Researcher: The target is a DUF7455 domain-containing protein from Actinomycetes, possibly just one domain of it.

Target sequence (residues named without a prefix): MTDQVVLEQAPLNSVDRCDRCGAQAYVRATLLSGLHLFFCSHHAKAYAEGLRAQSIHIHDETHRLASE

Starting antibody Fv (heavy chain H:, light chain L:, each numbered sequentially): VH: EVQLVESGPALVKPTQTLTLTCSFSGFPSSDNVNFISWIRQPPGKALEWLALILHFEDFLYITYSSSLKTRLTISKDTSKSQVVLTMTNMDPVDTATYYCARHADLNDPAANSFQLWGRGTLVTVSS VL: QPVLTQPPSASGTPGQRVTISCSGSSSNIGNSYVSWYQQVPGTAPKLLIYGNDKRLSGVPDRFSGSKSATSASLAISGLQSEDEADYYCAAYDKPRKNTHVFGGGTKLTVL

In silico complex, binder last:
């Protein structure tokens, strides 16, 4: 499955918006379909179980928030 | 058992707004229909994807064809088994058969694909 | 002007093998799964192949799909008269935006 979908490796920045609320995204989920969904830290946490169950990869940069 | 049925006007005048409804039957509840696209096909021409709506967790994820996004709105009423497509400023070149199609569920490798299609509805744009 | 390029037509005689190509780019086929659809004139399309090379249940094993780099191919072996139809490839385009694109379609004639 993952061999036939190129995983996005680019860092997240201020133009990447949470698909739930529009805040800055710190997580990018790649689903089994190859869809990419983006989430802020709040919604990534809220949907963690569903994202883990439906994603082939989760790119997580929430560590960036802990430095403040 | 599960069916998709497109409904809307057969004739629309130029500049008018088209509203199409995709109705689902054979589902236990509307919550089982999470991932829908609209596709159109002008007579004798190729298929053109228009929009999708995905019910993910507690929100709706929506995206549109880049060339048509300013004219399209897709929505779902969670109290009904329906998805609605609105297309503004219709023109004779928009004459086409309009299909709604269900994707496979997100936990299925086929989710990138249009697994179940309605029979389509012909919309003619003419004065 | 379709994003994915298919030959507009293909032909073969019963029993032959025919292939239909679908050419794209890194923004679509190179970065997503390919699916293939059959459309008999006057009817809705139906899914044949998903995930590049997987047949939907009920599709004859003489239909097969493949993908290499930014191109995909549908092969039909043992061609039959009922295979006369239009065939479309599809993929996501620009995965960050999650939009879909179809090929321009190929009209297959069985001679």
């Amino acid at each position: 499955m993952t061999d036939q979908v190129v995983l996005e490796q680019a860092p997240l920045n201020s133009v990447d918006r949470c698909d739930r609320c529009g805040a800055q995204a710190y997580v990018r989920a790649t689903l089994l379909s190859g869809l990419h969904l983006f989430f802020c830290s709040h919604h990534a946490k809220a949907y963690a179980e569903g994202l883990r169950a439906q994603s082939i990869h989760i790119h997580d940069e929430t560590h960036r928030l802990a430095s403040e | 058992e599960v069916q998709l049925v497109e409904s809307g006007p057969a004739l629309v005048k130029p500049t008018q707004t088209l509203t199409l409804t995709c109705s689902f039957s054979g589902f236990p509840s509307s919550d089982n229909v999470n991932f829908i696209s609209w596709i159109r096909q002008p007579p004798g021409k190729a298929l053109e994807w228009l929009a999708l709506i995905l019910h993910f967790e507690d929100f709706l994820y929506i995206t549109y064809s880049s060339s048509l996004k300013t004219r399209l709105t897709i929505s779902k009423d969670t109290s009904k088994s329906q998805v609605v497509l609105t297309m503004t400023n219709m023109d004779p070149v928009d004459t086409a058969t309009y299909y709604c199609a269900r994707h496979a569920d997100l936990n299925d490798p086929a989710a990138n694909s249009f697994q179940l299609w309605g029979r389509g509805t012909l919309v003619t744009v003419s004065s | 002007q379709p994003v994915l390029t298919q030959p507009p037509s293909a032909s073969g005689t019963p029993g032959q093998r025919v292939t239909i190509s679908c050419s794209g780019s890194s923004s679509n086929i190179g970065n997503s799964y390919v699916s293939w659809y059959q459309q008999v004139p006057g009817t809705a399309p139906k899914l044949l192949i998903y995930g590049n090379d997987k047949r939907l249940s009920g599709v004859p094993d003489r239909f097969s799909g493949s993908k290499s780099a930014t191109s995909a191919s549908l092969a039909i072996s043992g061609l039959q008269s009922e295979d006369e139809a239009d065939y479309y490839c599809a993929a996501y385009d620009k995965p960050r935006k999650n939009t879909h694109v179809f090929g321009g379609g190929t009209k297959l004639t069985v001679l």

Modeller: All the structures and binding effects here are computed predictions, not measurements.

Researcher: What comes of the first trial, H:N107->F + L:Y33->I?

Modeller: It ranks level with the start and is not kept. In CDR-H3, phenylalanine packs against Q54, whereas asparagine only grazed L32. In CDR-L1, isoleucine retains V5 but loses tyrosine's hydrogen bond to the M1 backbone and its packing on Q4 and S33. Gain and loss may cancel.

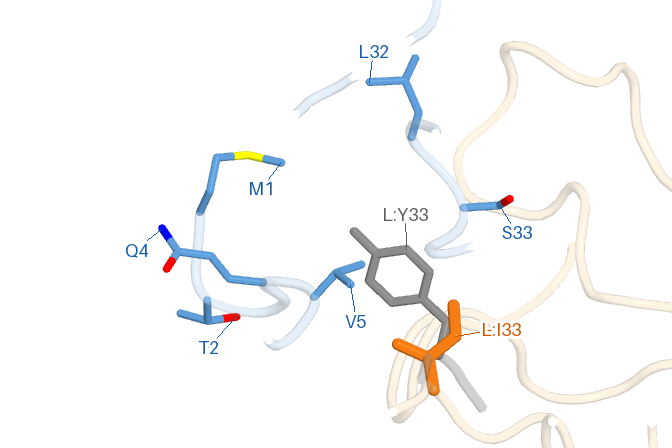
L:Y33->I near M1, Q4, V5 and S33, with the old side chain gray, the new one orange and target residues blue. Each close-up shows one of several predicted models, with close polar atoms joined by dashes; a bond that most other predictions lack is treated as absent in the text.

Researcher: What about L:N98->R in CDR-L3?

Modeller: The ranking hardly moves, so asparagine stays. Arginine preserves the hydrogen bond to the H36 backbone, forms a salt bridge with D19 and trades packing on L35 for H36 and F38. Neighbouring L:R96 loses F38, so that contact just changes hands.

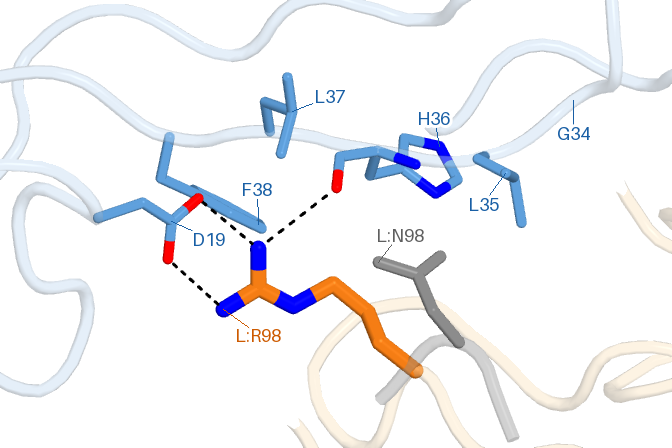
L:N98->R beside D19, L35, H36 and F38.

Researcher: And H:L106->K + L:Y33->F?

Modeller: Again there is no real change, and neither is kept. The pose shifts, with CDR-H3's lysine lying against L32 where leucine covered L31 and Q54. Phenylalanine, lacking tyrosine's hydroxyl, gives up M1 and its other old partners for I56.

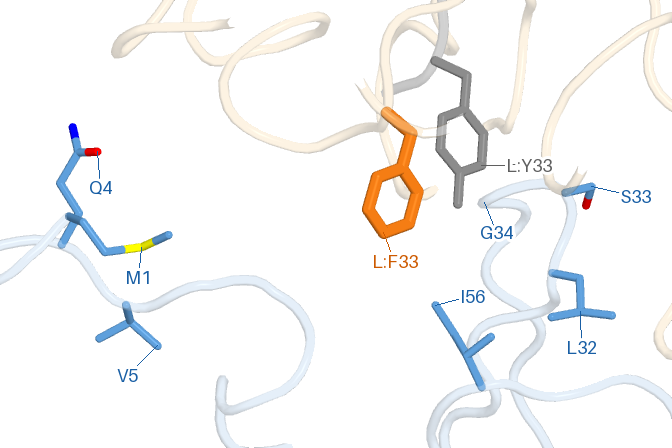
L:Y33->F with M1, Q4, V5, S33 and I56.

Researcher: How does H:F56->M + H:N112->S fare?

Modeller: It ties with the start, which stands. In CDR-H2, phenylalanine spanned the hydrophobic L37, F39 and L51, while methionine holds only L37. In CDR-H3, serine settles against S33, which asparagine hardly reached.

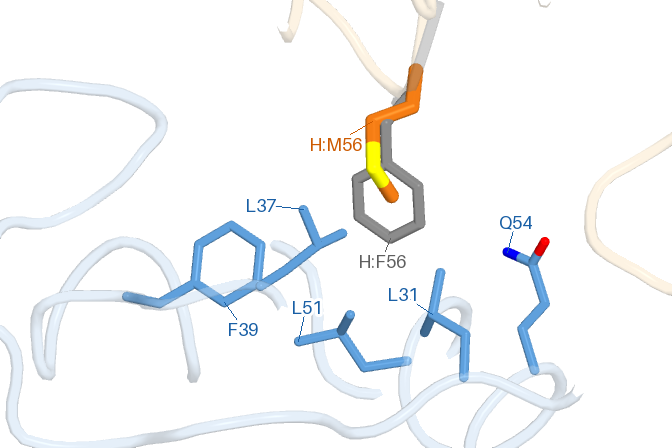
H:F56->M facing L37, F39 and L51.

Researcher: What happens with H:E57->K + L:P95->L?

Modeller: That ranks far lower and is dropped. The CDR-H2 glutamate rested on Y47, and the CDR-L3 proline brushed H36. The mutant has no reliable predicted pose, so I can't describe new contacts. Reversing the charge or freeing the proline's backbone could each be responsible.

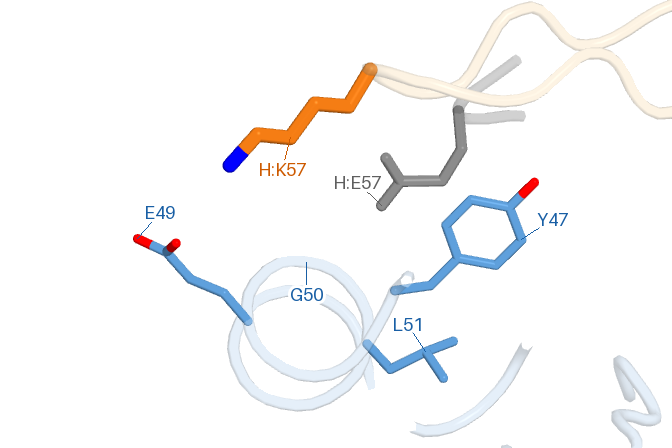
H:E57->K near Y47, E49 and L51.

Researcher: And H:F56->I alone?

Modeller: It ranks about the same, so phenylalanine remains. Isoleucine only skims L31 and L37, and H:F35 loses L35, while the light chain picks up V6 and H36. The ring's hydrophobic packing appears dispensable.

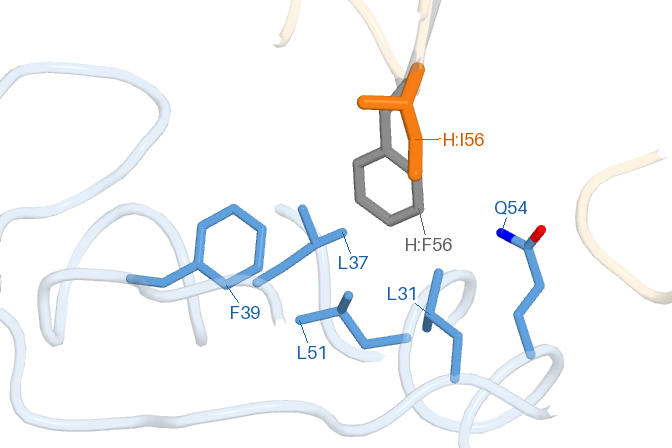
H:F56->I with L31, L37, F39 and L51.

Researcher: What does H:N112->G do?

Modeller: It ranks higher and becomes the best design so far. Glycine, like asparagine, scarcely meets S33, but adjacent H:A111 now packs on L32. Glycine's flexibility may let CDR-H3 settle in a way that serine, tried only in a pair, did not.

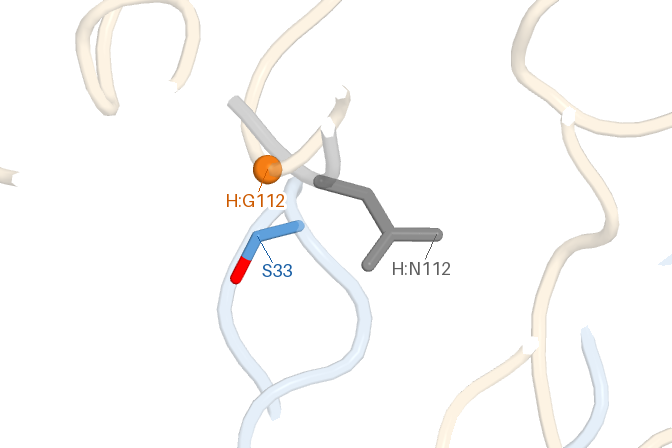
H:N112->G beside S33.

Researcher: On that design, what about H:A104->L + H:L106->K?

Modeller: The pair ranks higher, and both are carried forward. Alanine had no lasting contact, whereas the longer leucine reaches L32, a good hydrophobic match. Lysine abandons L31 and Q54 and only brushes L32 and A53. The pose shifts: H:F56 leaves L37, F39 and L51, H:F59 gains L37, H:Y61 gains L35, and L:N31 forms a backbone hydrogen bond with H36. The new leucine is a plausible driver, but neither mutation is tested alone.

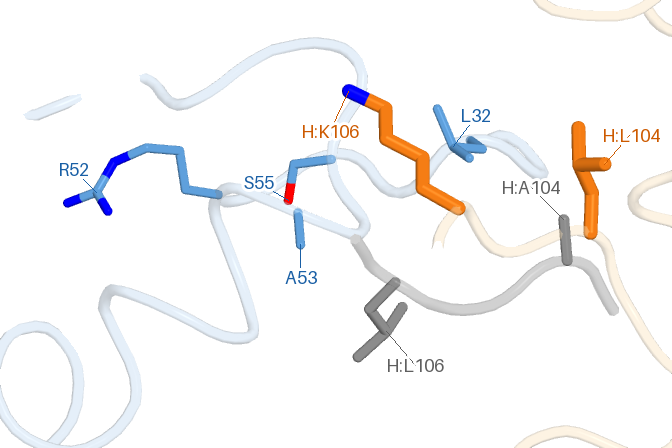
H:A104->L + H:L106->K near L32 and A53, with the old binder laid onto the new pose.

Researcher: Where does H:F59->L + L:Y33->F land?

Modeller: Lower than the best design so far, so it is discarded. In CDR-H2, leucine keeps D19, R20 and F39 but loses the ring's reach to L37 and Y47. In this pose L:Y33 hydrogen-bonds to E8 and packs on E8, T30 and I56, while phenylalanine retains only I56. The hydroxyl may matter more than it did in the starting pose, though either mutation could be at fault.

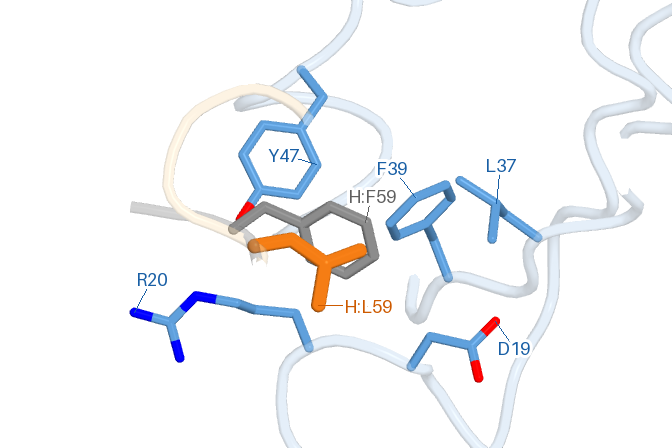
H:F59->L among D19, R20, L37, F39 and Y47.

Researcher: What of H:V33->I + L:Y92->L?

Modeller: It ranks far lower and is set aside. In CDR-H1, isoleucine reaches Q54 where valine had no steady partner. In CDR-L3, tyrosine lay across S33, G34 and L35, but leucine makes only glancing contact with G34 to H36. The hydrogen bonds from L:N31 to H36 and from L:S32 to the G34 backbone also vanish.

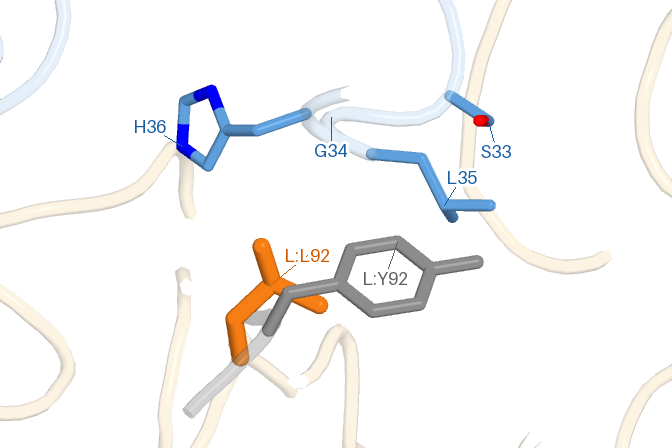
L:Y92->L along S33, G34, L35 and H36.

Researcher: And H:L104->G + L:R96->V?

Modeller: Far lower too, so neither stays. Glycine forfeits the packing on L32. In CDR-L3, valine can replace neither arginine's salt bridge with D16 nor its reach to F38. The CDR-L1 hydrogen bonds to G34 and H36 go as well. I can't divide the cost between the mutations.

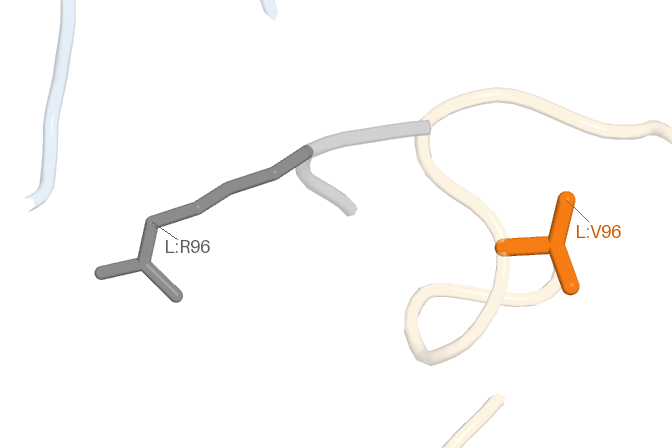
L:R96->V, with the old binder laid onto the new pose and no target residue close enough to draw.

Researcher: How about L:Y92->L by itself?

Modeller: It ranks far lower and is rejected, so this mutation suffices for a large drop without H:V33->I. The packing on S33 to L35 fades, the same CDR-L1 hydrogen bonds break, and L:P95 loses H36. Glycine leaves the target's backbone exposed at G34, and a flat ring there probably seats the surrounding loops.

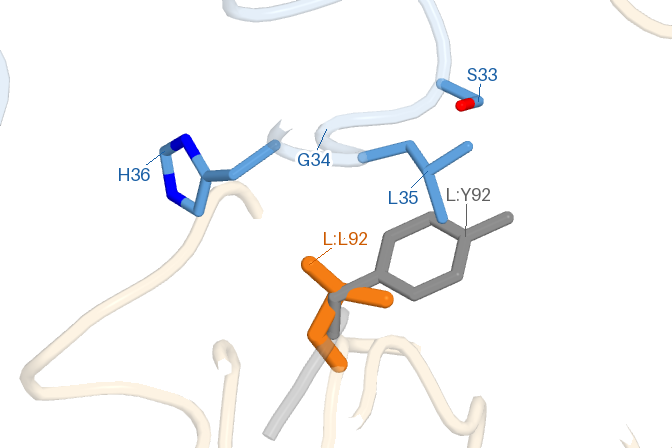
L:Y92->L next to S33, G34, L35 and H36.

Researcher: What is the result for H:F59->L + H:D105->Q?

Modeller: Its rank is essentially unchanged, and it is not adopted. Leucine again loses L37 and Y47, while H:F56 gains F39, G50 and L51. In CDR-H3, glutamine stays as peripheral as aspartate, near L32 and Q54. This points to L:Y33->F as the cost in the earlier pairing with H:F59->L, unless glutamine is compensating here.

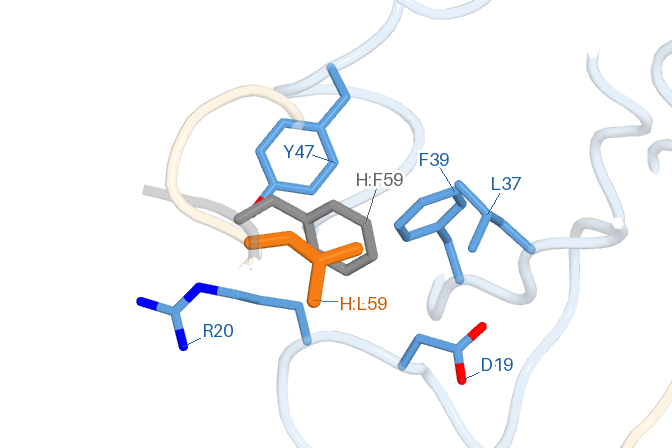
H:F59->L with D19, R20, L37, F39 and Y47.

Researcher: And H:A111->G?

Modeller: It makes no appreciable difference, so alanine stays. In the current pose, neither residue at this CDR-H3 position holds a contact, leaving little to lose.

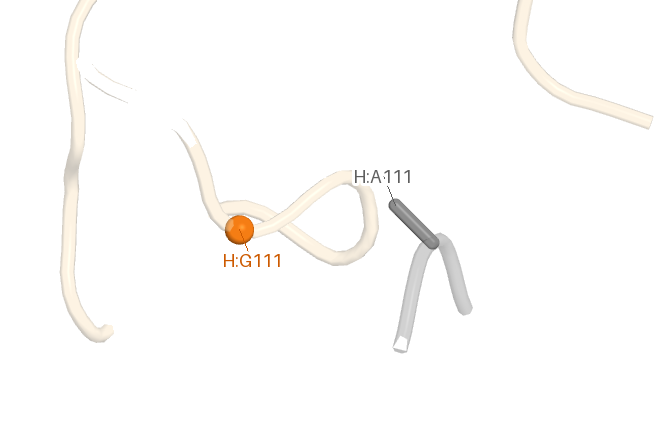
H:A111->G, with the old binder laid onto the new pose and no target residue within drawing range.

Researcher: What follows from H:F35->D in CDR-H1?

Modeller: The design ranks lower, so phenylalanine is retained. Its ring packed on S33 and L35, whereas aspartate just grazes S33. The pose shifts, bringing new contacts with Q54 but separating H:Y61 from L35 and H:L104 from L32. A short, charged side chain is probably a poor partner for these leucines.

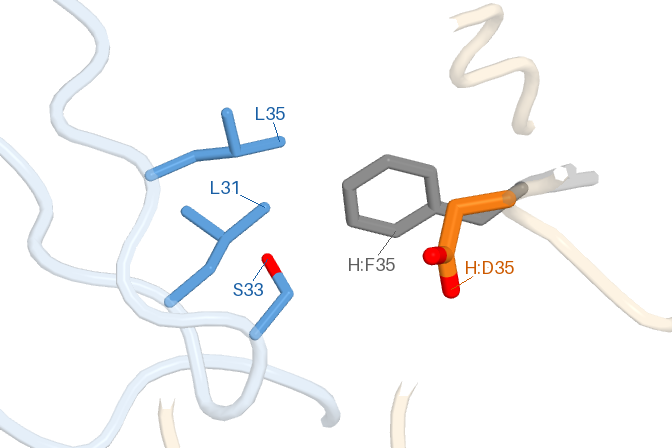
H:F35->D near L31, S33 and L35.

Researcher: And L:P95->S?

Modeller: That ranks lower and is not kept. Proline packed on L7 and H36, and serine holds neither. The L:R96 salt bridge with D16 and the L:S32 hydrogen bond to G34 also disappear, suggesting that proline's rigidity positions its neighbours. That would also fit the drop when leucine was tried here in a pair.

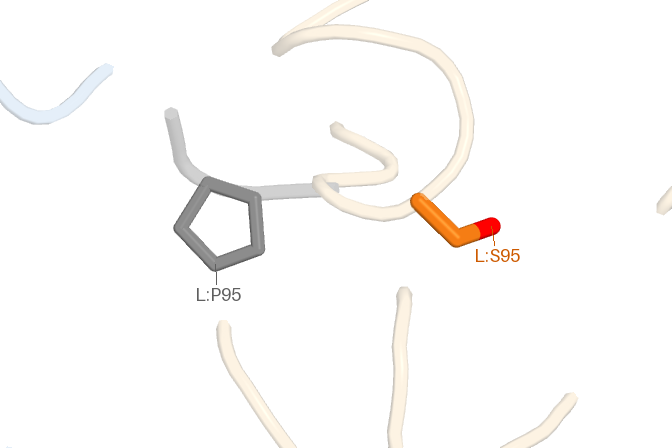
L:P95->S, with the old binder laid onto the new pose and no target residue near enough to show.

Researcher: Which design is best overall?

Modeller: The one carrying H:A104->L + H:L106->K + H:N112->G. It ranks far higher than the start, and its interface is predicted with confidence.

Final sequence: VH: EVQLVESGPALVKPTQTLTLTCSFSGFPSSDNVNFISWIRQPPGKALEWLALILHFEDFLYITYSSSLKTRLTISKDTSKSQVVLTMTNMDPVDTATYYCARHLDKNDPAAGSFQLWGRGTLVTVSS VL: QPVLTQPPSASGTPGQRVTISCSGSSSNIGNSYVSWYQQVPGTAPKLLIYGNDKRLSGVPDRFSGSKSATSASLAISGLQSEDEADYYCAAYDKPRKNTHVFGGGTKLTVL

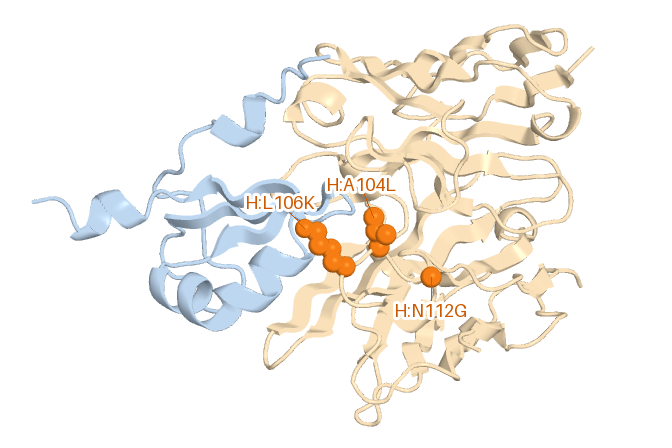
The whole final complex, with the target pale blue, the binder pale orange and side chains that differ from the start as orange spheres.

Researcher: So what does this target want from a binder?

Modeller: The predictions favor close cover of the loop and strand from L32 to F38. Single mutations support a broad aromatic at L:Y92 over S33 to L35, a hydrophobic ring at H:F35 against L35, and a rigid L:P95 by L7 and H36. L:N31, L:S32 and L:N98 add hydrogen bonds along G34 and H36. In CDR-H3, glycine is favored at H:112, and leucine at H:104 facing L32 together with lysine at H:106.

Paired mutations suggest, less firmly, keeping a positive L:R96 for D16 and the L:Y33 hydroxyl for E8. CDR-H2 covers D19, R20, L37, F39 and Y47, with an untested salt bridge from H:D58 to R20. H:F59 seems to tolerate leucine, H:A111 tolerates glycine, and H:F56 accepted other hydrophobic residues in the starting pose.

The predictions argue against shrinking L:Y92 to leucine, putting an acid at H:F35 or replacing L:P95. Each costs neighbouring residues their contacts in the models, so the side chains that help position a loop seem especially worth preserving.